The target is a YybH family protein from Nocardioidaceae.

Target sequence: MNLINDQDVGAWLEEFAARVRARDLDGGRSLFDPSAIGFGTVADRYDGLDELVGAQWSDVWPRTEEFAFDAADARWLDEVLCVVAATWTSVGTTAGERRTRTGRATVVLRRSDDGGLLAVHTHMSMTPGTPA

Starting minibinder sequence: MSRVWIEFFLAALERIARSDSERELKRARLENIAEFIRRQFGGDDGPEARRIYRQAQAQLRALDA

Predicted starting complex, target first:
């Protein structure tokens, strides 16, 4: 794997986190393949980007502040597919209560024909033992 | 761990230090970085990993000062 590939992964993570902080759903959509499969914290599964945006992001992003990926490691499976393991932190509000939240993410990225990276899968979960 | 990820961690530490985020959030971020990077001590980039770890710990101590 070359340095440009890992630079693009780091940039993807920073861009996604920025879109979460800005509550910019359309900007977030641009980082994903339309057929992406997702796991999150609201529904059991999201089949396709429209479901992920409509059910997960639309519910969670408005009650999330200061989202960031803190640590990440990336493994390229071939020239186009990359699996990212990352940790994230944010401040979240649930039932009127503000808390610092921590969690993990698996992101599967694909290099598109245009040269950009698109997520085909995300799995976001809270650190084990953390209340929702 | 590639040099790109070393730079990623160093940039993250700088952003945390400059931010006006709540102390609890800064602590969580620094602890995540420290815990993750400690796993890299035995690899090819062990010296850089230990440097990142020391910087994260220094910031954690500063939060408690």
């Amino acid at each position: 794997m070359n340095l440009i590939n890992d630079q693009d992964v780091g940039a993807w993570l920073e861009e996604f986190a920025a879109r979460v902080r800005a509550r910019d759903l359309d900007g977030g959509r641009s980082l994903f393949d339309p057929s992406a499969i997702g796991f999150g914290t609201v529904a059991d599964r999201y089949d396709g980007l429209d479901e992920l945006v409509g059910a997960q992001w639309s519910d969670v992003w408005p009650r999330t502040e200061e989202f960031a990926f803190d640590a990440a490691d990336a493994r390229w499976l071939d020239e186009v597919l990359c699996v990212v393991a990352a940790t994230w932190t944010s401040v979240g509000t649930t039932a009127g209560e503000r808390r610092t939240r921590t969690g993990r993410a698996t992101v599967v990225l694909r290099r598109s024909d245009d040269g950009g990276l698109l997520a085909v899968h995300t799995h976001m979960s809270m650190t084990p033992g953390t209340p929702a | 761990m590639s040099r790109v990820w070393i730079e990623f961690f160093l940039a993250a530490l700088e952003r945390i230090a400059r931010s006006d985020s709540e102390r609890e959030l800064k602590r969580a971020r620094l602890e995540n970085i420290a815990e993750f990077i400690r796993r890299q001590f035995g690899g090819d980039d062990g010296p850089e990993a230990r440097r990142i770890y020391r910087q994260a710990q220094a910031q954690l101590r500063a939060l408690d000062a």

All structures and changes in binding described here are computational predictions, not experimental observations.

The first round makes the swap R15->H in the binder's first helix, and the predicted effect is strongly negative. R15 forms a salt bridge with target E14, whereas the variant cannot be placed reliably on the target. Histidine is shorter and mostly uncharged, so it is probably a poor partner for that glutamate. The starting design remains the parent sequence.

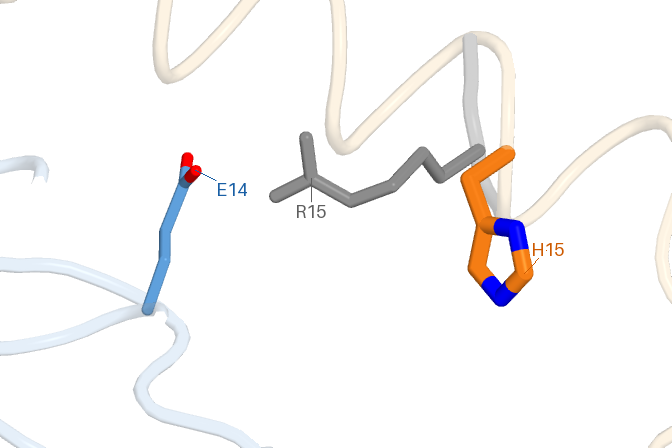
R15->H beside target E14, with the old side chain in gray, the new one in orange and target residues in blue. The close-ups each come from a single predicted structure, whose polar contacts are dashed; the text follows the consensus of the predictions, so the two can differ.

Round 2 tries L25->H in the second helix, with a large negative predicted effect. The leucine rests against target E66, S90 and V91, and with histidine the binding mode becomes uncertain. A flat, polar ring may fit this patch less well than a branched aliphatic side chain. The swap is dropped.

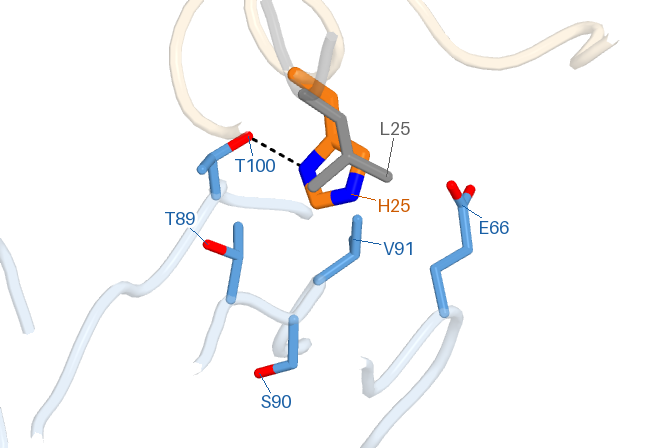
L25->H with target E66, T89, S90, V91 and T100.

Round 3 combines S2->N, E22->K, L25->N and F36->W, and the predicted effect is sharply negative. In the parent sequence, S2 hydrogen-bonds to target D6, E22 pairs with target R98, and F36 lies over target A71, A72 and D73. The variant has no dependable placement. Putting lysine near an arginine and making position 25 polar are plausible causes, although the swaps cannot be separated. None is kept.

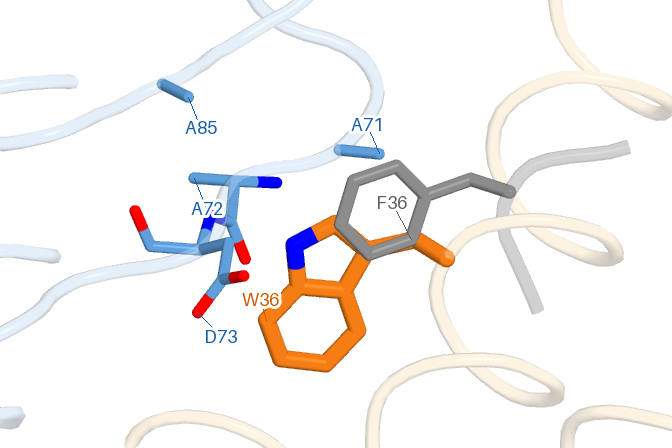
F36->W with target A71, A72, D73 and A85.

For S21->R, in the loop between the first two helices, round 4 gives a negative predicted effect. The serine's hydrogen bond to target E66 becomes a salt bridge with added packing. Binder F8 also gains contact with target A71, while L25 loses target S90. These contacts do not readily explain the decline, though the loop may accommodate a small neutral residue more easily. Serine stays.

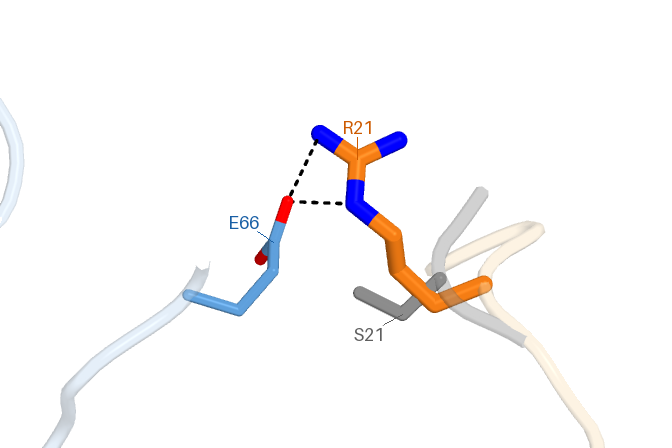
S21->R beside target E66.

In round 5, R15->K, S21->E, E22->H and F36->W together have a negative predicted effect. K15 preserves the salt bridge to target E14, and W36 extends the aromatic contact to target A85, A86 and T87. However, E21 brings a like charge close to target E66, and H22 gives up the pairing with target R98. The poorer electrostatics in the loop may outweigh any gain in packing, and the parent sequence is unchanged.

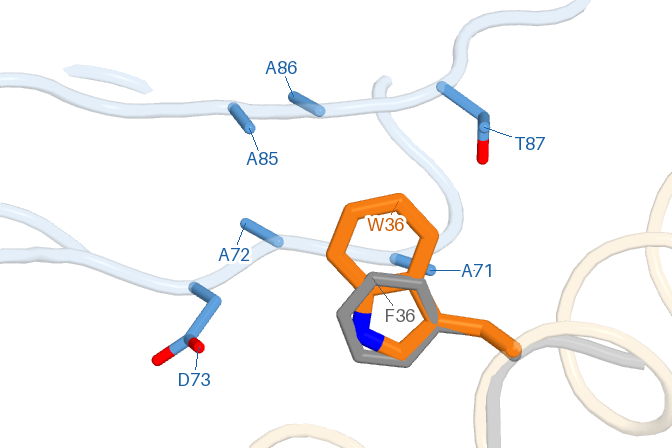
F36->W with target A71, A72, D73, A85, A86 and T87.

Round 6 introduces F8->Y, L25->Q and R29->S. The predicted effect is negative and large, leaving the complex poorly defined. F8 only grazes the target in the parent sequence, but R29 is deeply engaged: it forms a salt bridge with target D70, hydrogen-bonds to target T89 and the backbone of target E66, and lies against D70 and T89. Serine is too short to reproduce this network, and glutamine makes position 25 polar. Either could contribute, and the set is discarded.

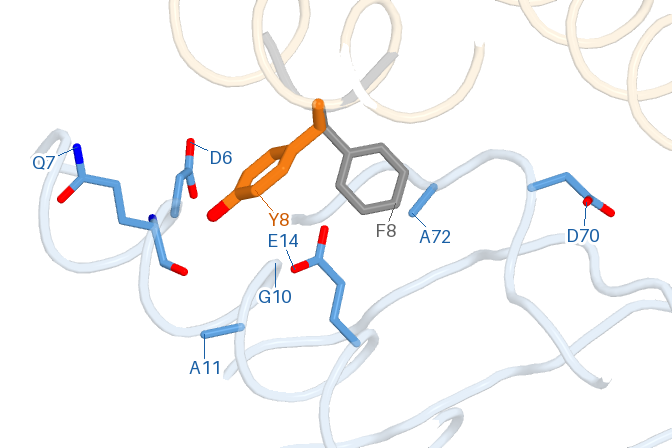
F8->Y, with the variant laid onto the earlier design's pose, near target D6, Q7, G10, A11, E14, D70 and A72.

Round 7 makes the single swap F9->Y, and the predicted effect is positive. The ring still sits against target A71, and its new hydroxyl allows a hydrogen bond to the backbone of target A72. Elsewhere, binder L25 gains target T89 and binder F36 gains target A86 and T87, while V4 loses target L3. Adding a polar anchor without sacrificing the ring's packing probably accounts for the benefit. This variant becomes the parent sequence.

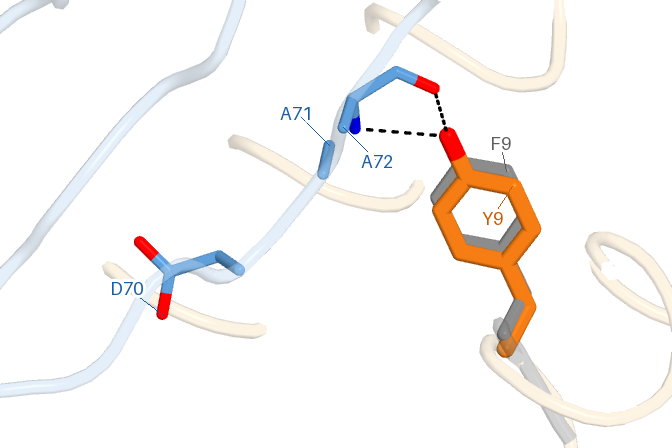
F9->Y with target D70, A71 and A72.

With F8->I, Y9->K, R15->Y and E24->S in round 8, the predicted effect is heavily negative. The swaps replace both residues that meet target E14, F8 and R15, along with the newly bonded tyrosine and the glutamate resting on target T100. No trustworthy arrangement of the complex emerges, so the loss cannot be traced to one position. The parent sequence stands.

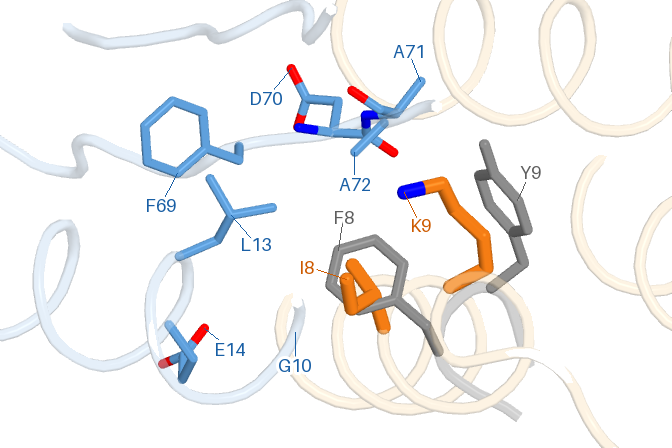
F8->I and Y9->K with target G10, L13, E14, F69, D70, A71 and A72.

The predicted effect of V4->K, in round 9, is neutral. Valine touches target D6 and Q7, while lysine keeps Q7 alone and forms no salt bridge with the aspartate. Binder F8 picks up target G10 as W5 loses target A74. This end of the first helix seems tolerant of a long, charged side chain, but the swap is not adopted here.

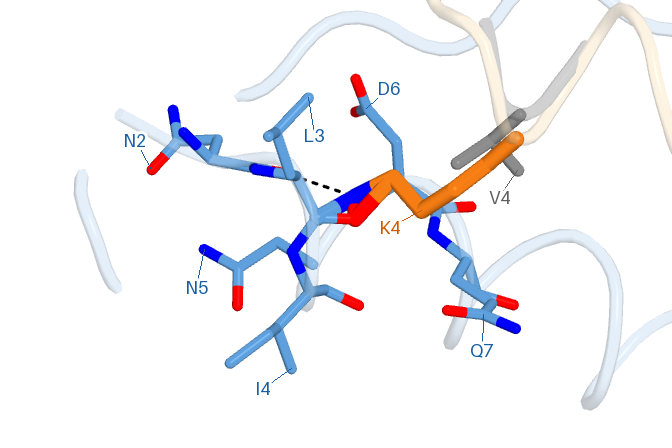
V4->K with target N2, L3, I4, N5, D6 and Q7.

Round 10 alters the second helix with E24->A, L25->Y and R29->Q, for a strongly negative predicted effect. These positions meet target T100, the patch formed by target E66, T89 and S90, and target D70, respectively. The variant's position on the target is unresolved. Glutamine cannot supply the arginine's salt bridge and tyrosine may crowd the leucine's site, but neither is tested alone. All are rejected.

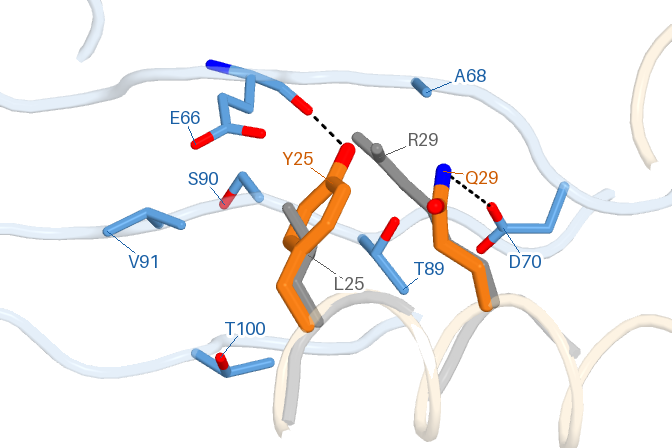
L25->Y and R29->Q with target E66, A68, D70, T89, S90, V91 and T100.

V4->I, L25->F, I33->A and F36->Y make up round 11, whose predicted effect is negative. The binder shifts, and F25 meets target T89, T100 and T102 instead of E66 and S90. A33 only brushes target D70, Y36 keeps most of the old ring's contacts, and I4 retains target Q7. Binder F8 gains target L13, F69 and D70, but binder S21, E22 and E24 lose their respective partners, target E66, R98 and T100. The reshaped hydrophobic face may pull the loop region away, and the set is not retained.

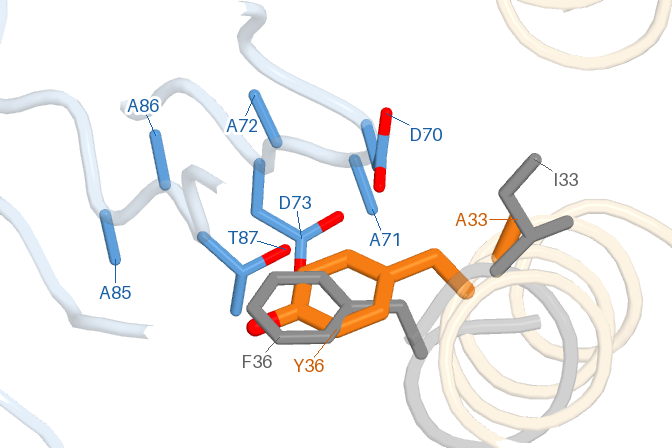
F36->Y and I33->A with target D70, A71, A72, D73, A85, A86 and T87.

Round 12 applies V4->Y, R15->A, E24->A and R29->S, and a large negative effect is predicted. Both arginines that pair with target E14 and D70 are removed, and the side chain against target T100 is trimmed. The binder no longer finds a well-defined position. Loss of the charge pairs is a reasonable, though unproven, explanation. The parent sequence carries on.

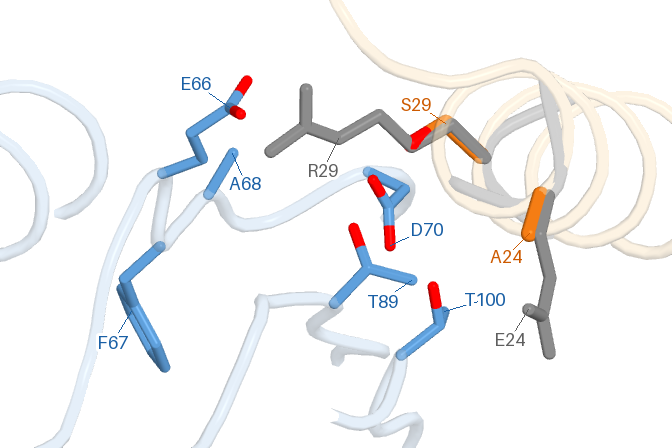
R29->S and E24->A, with the variant laid onto the earlier design's pose, near target E66, F67, A68, D70, T89 and T100.

In round 13, Q40->F has a strongly negative predicted effect. Glutamine and phenylalanine alike make only glancing contact with target D73, near the end of the binder's second helix. The losses appear in the first helix, where V4 leaves target D6 and W5 leaves target L13 and A74. The added ring may disturb how W5 sits, although local contacts do not explain so large a change. Q40 is retained.

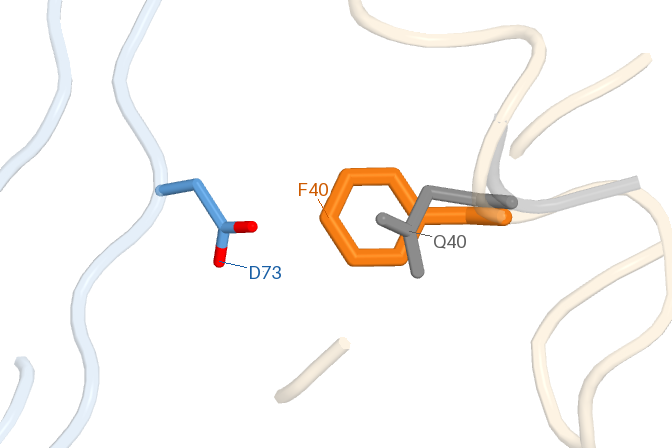
Q40->F beside target D73.

Round 14 brings together R15->K, E22->L and R29->I. Here the predicted effect is severely negative, with no reliable model of the complex. Lysine can pair with target E14, as round 5 shows, so suspicion falls more on the two hydrophobic replacements. Neither can reproduce the original salt bridges to target R98 and D70. The swaps are set aside.

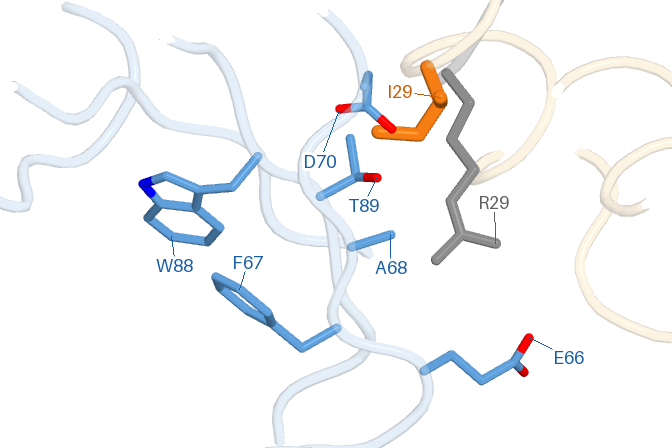
R29->I, with the variant laid onto the earlier design's pose, near target E66, F67, A68, D70, W88 and T89.

Round 15 tests V4->K, Y9->A, A12->S and I37->M, and the predicted effect is positive. A9 gives up the tyrosine's contacts with target A71 and A72, but S12 lies against target D70 and hydrogen-bonds to its backbone, where alanine had no steady contact. K4 touches target D6 and Q7, as valine did, and position 37 stays out of the interface. Binder M1 and W5 gain target D73 and F8 gains target G10, while L25, N32 and F36 shed some packing. The serine may substitute for the tyrosine's backbone anchor, though its contribution is not isolated. All four swaps enter the parent sequence.

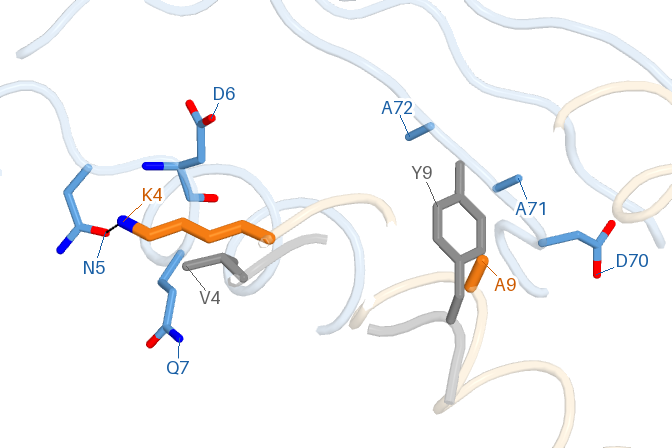
V4->K and Y9->A with target N5, D6, Q7, D70, A71 and A72.

For W5->D in round 16, the predicted effect is negative. Tryptophan covers a largely nonpolar patch comprising target D6, V9, G10, L13, A72, D73 and A74, whereas the aspartate makes no lasting contact. The binder shifts, with F8 losing target G10 and L13 and M1 losing target D73, although L25 and N32 regain some packing. In this background, apparently, nothing compensates for the missing ring, so W5 stays.

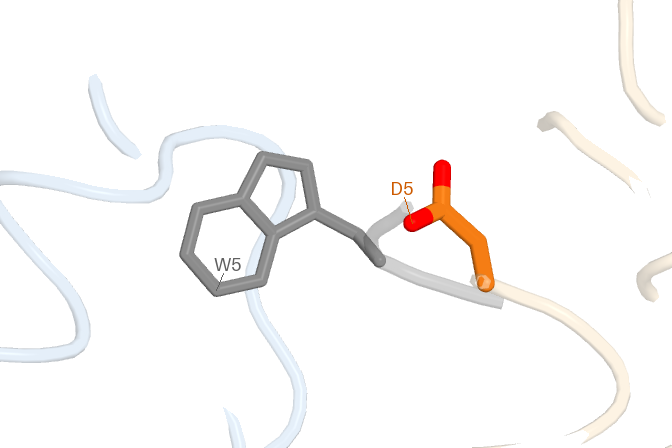
W5->D, with the old binder laid onto the new pose and no target residue close enough to be drawn.

Round 17 combines W5->D, Q40->F and R51->E, giving a positive predicted effect. In place of the tryptophan's broad coverage, D5 now sits against target A72, D73 and A74 and hydrogen-bonds to the A74 backbone, despite the like charge of D73. F40 rests on target D73, with which glutamine had no steady contact. Binder R15 recovers its salt bridge to target E14, and M1 loses D73. Position 51, in the third helix, contacts the target neither before nor after. W5->D and Q40->F were each unfavorable alone, the latter in an earlier parent, so their effects seem to depend on context. R51->E might act indirectly, through the binder's fold or charge. The whole set is carried forward.

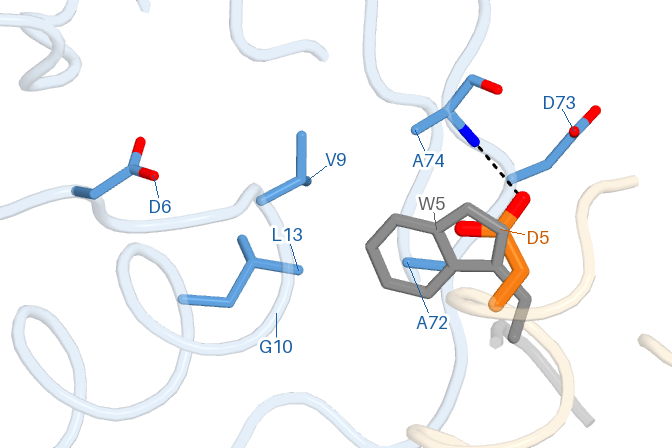
W5->D with target D6, V9, G10, L13, A72, D73 and A74.

Round 18 makes the swap F40->N, and the predicted effect is essentially nil. Asparagine only skims target D73, and binder N32 loses its hydrogen bond to the backbone of target W88. The ring at position 40 therefore seems unnecessary for sustaining the previous gain. With no clear advantage to asparagine, the parent sequence keeps F40.

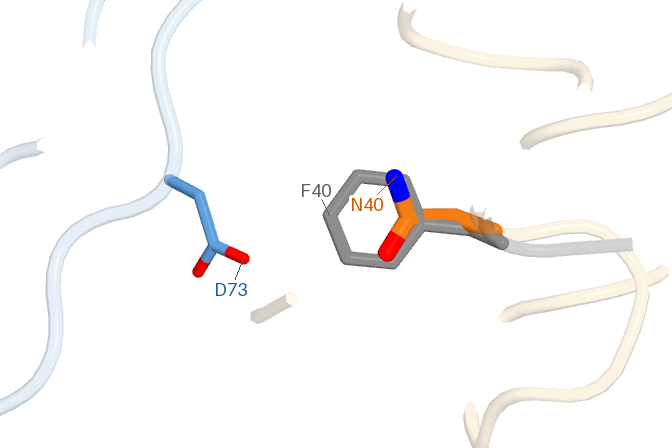
F40->N beside target D73.

The best design overall is that of round 17, which has a confidently modelled interface and is predicted to bind far better than the start. Its net swaps are V4->K, W5->D, F9->A, A12->S, I37->M, Q40->F and R51->E.

Final sequence: MSRKDIEFALASLERIARSDSERELKRARLENIAEFMRRFFGGDDGPEAREIYRQAQAQLRALDA

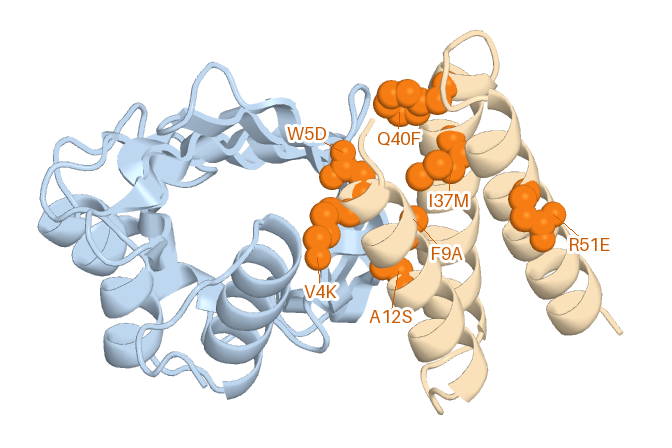
The whole final complex, with the target in pale blue, the binder in pale orange and side chains that differ from the start as orange spheres.

The predictions favor a binder that lays two helices along the target strand around D70, combining charge pairs, backbone hydrogen bonds and nonpolar packing. Binder R29, S12, N32 and I33 converge on target D70, with the arginine also reaching target E66 and T89. Every variant lacking R29 fares far worse, although each carries other swaps. Around this center, the favored side chains are a long cation at position 15 for target E14, a small neutral hydrogen-bonding residue at 21 for target E66, and an acid at 22 for target R98. Leucine at 25 suits target E66, S90 and V91, beside binder E24 on target T100. Aromatic rings at 8 and 36 cover target G10, L13 and F69 and target A71 to D73, respectively.

The first helix appears to benefit from bonding to the target backbone, through Y9 or, in later backgrounds, S12 and D5. Position 4 is tolerant, while the preferences at 5 and 40 depend on the rest of the sequence. The predictions argue against histidine at 15, polar or bulky residues at 25, either charge at 21, stripping the charges from 22 and 29, and removing W5 without accompanying changes.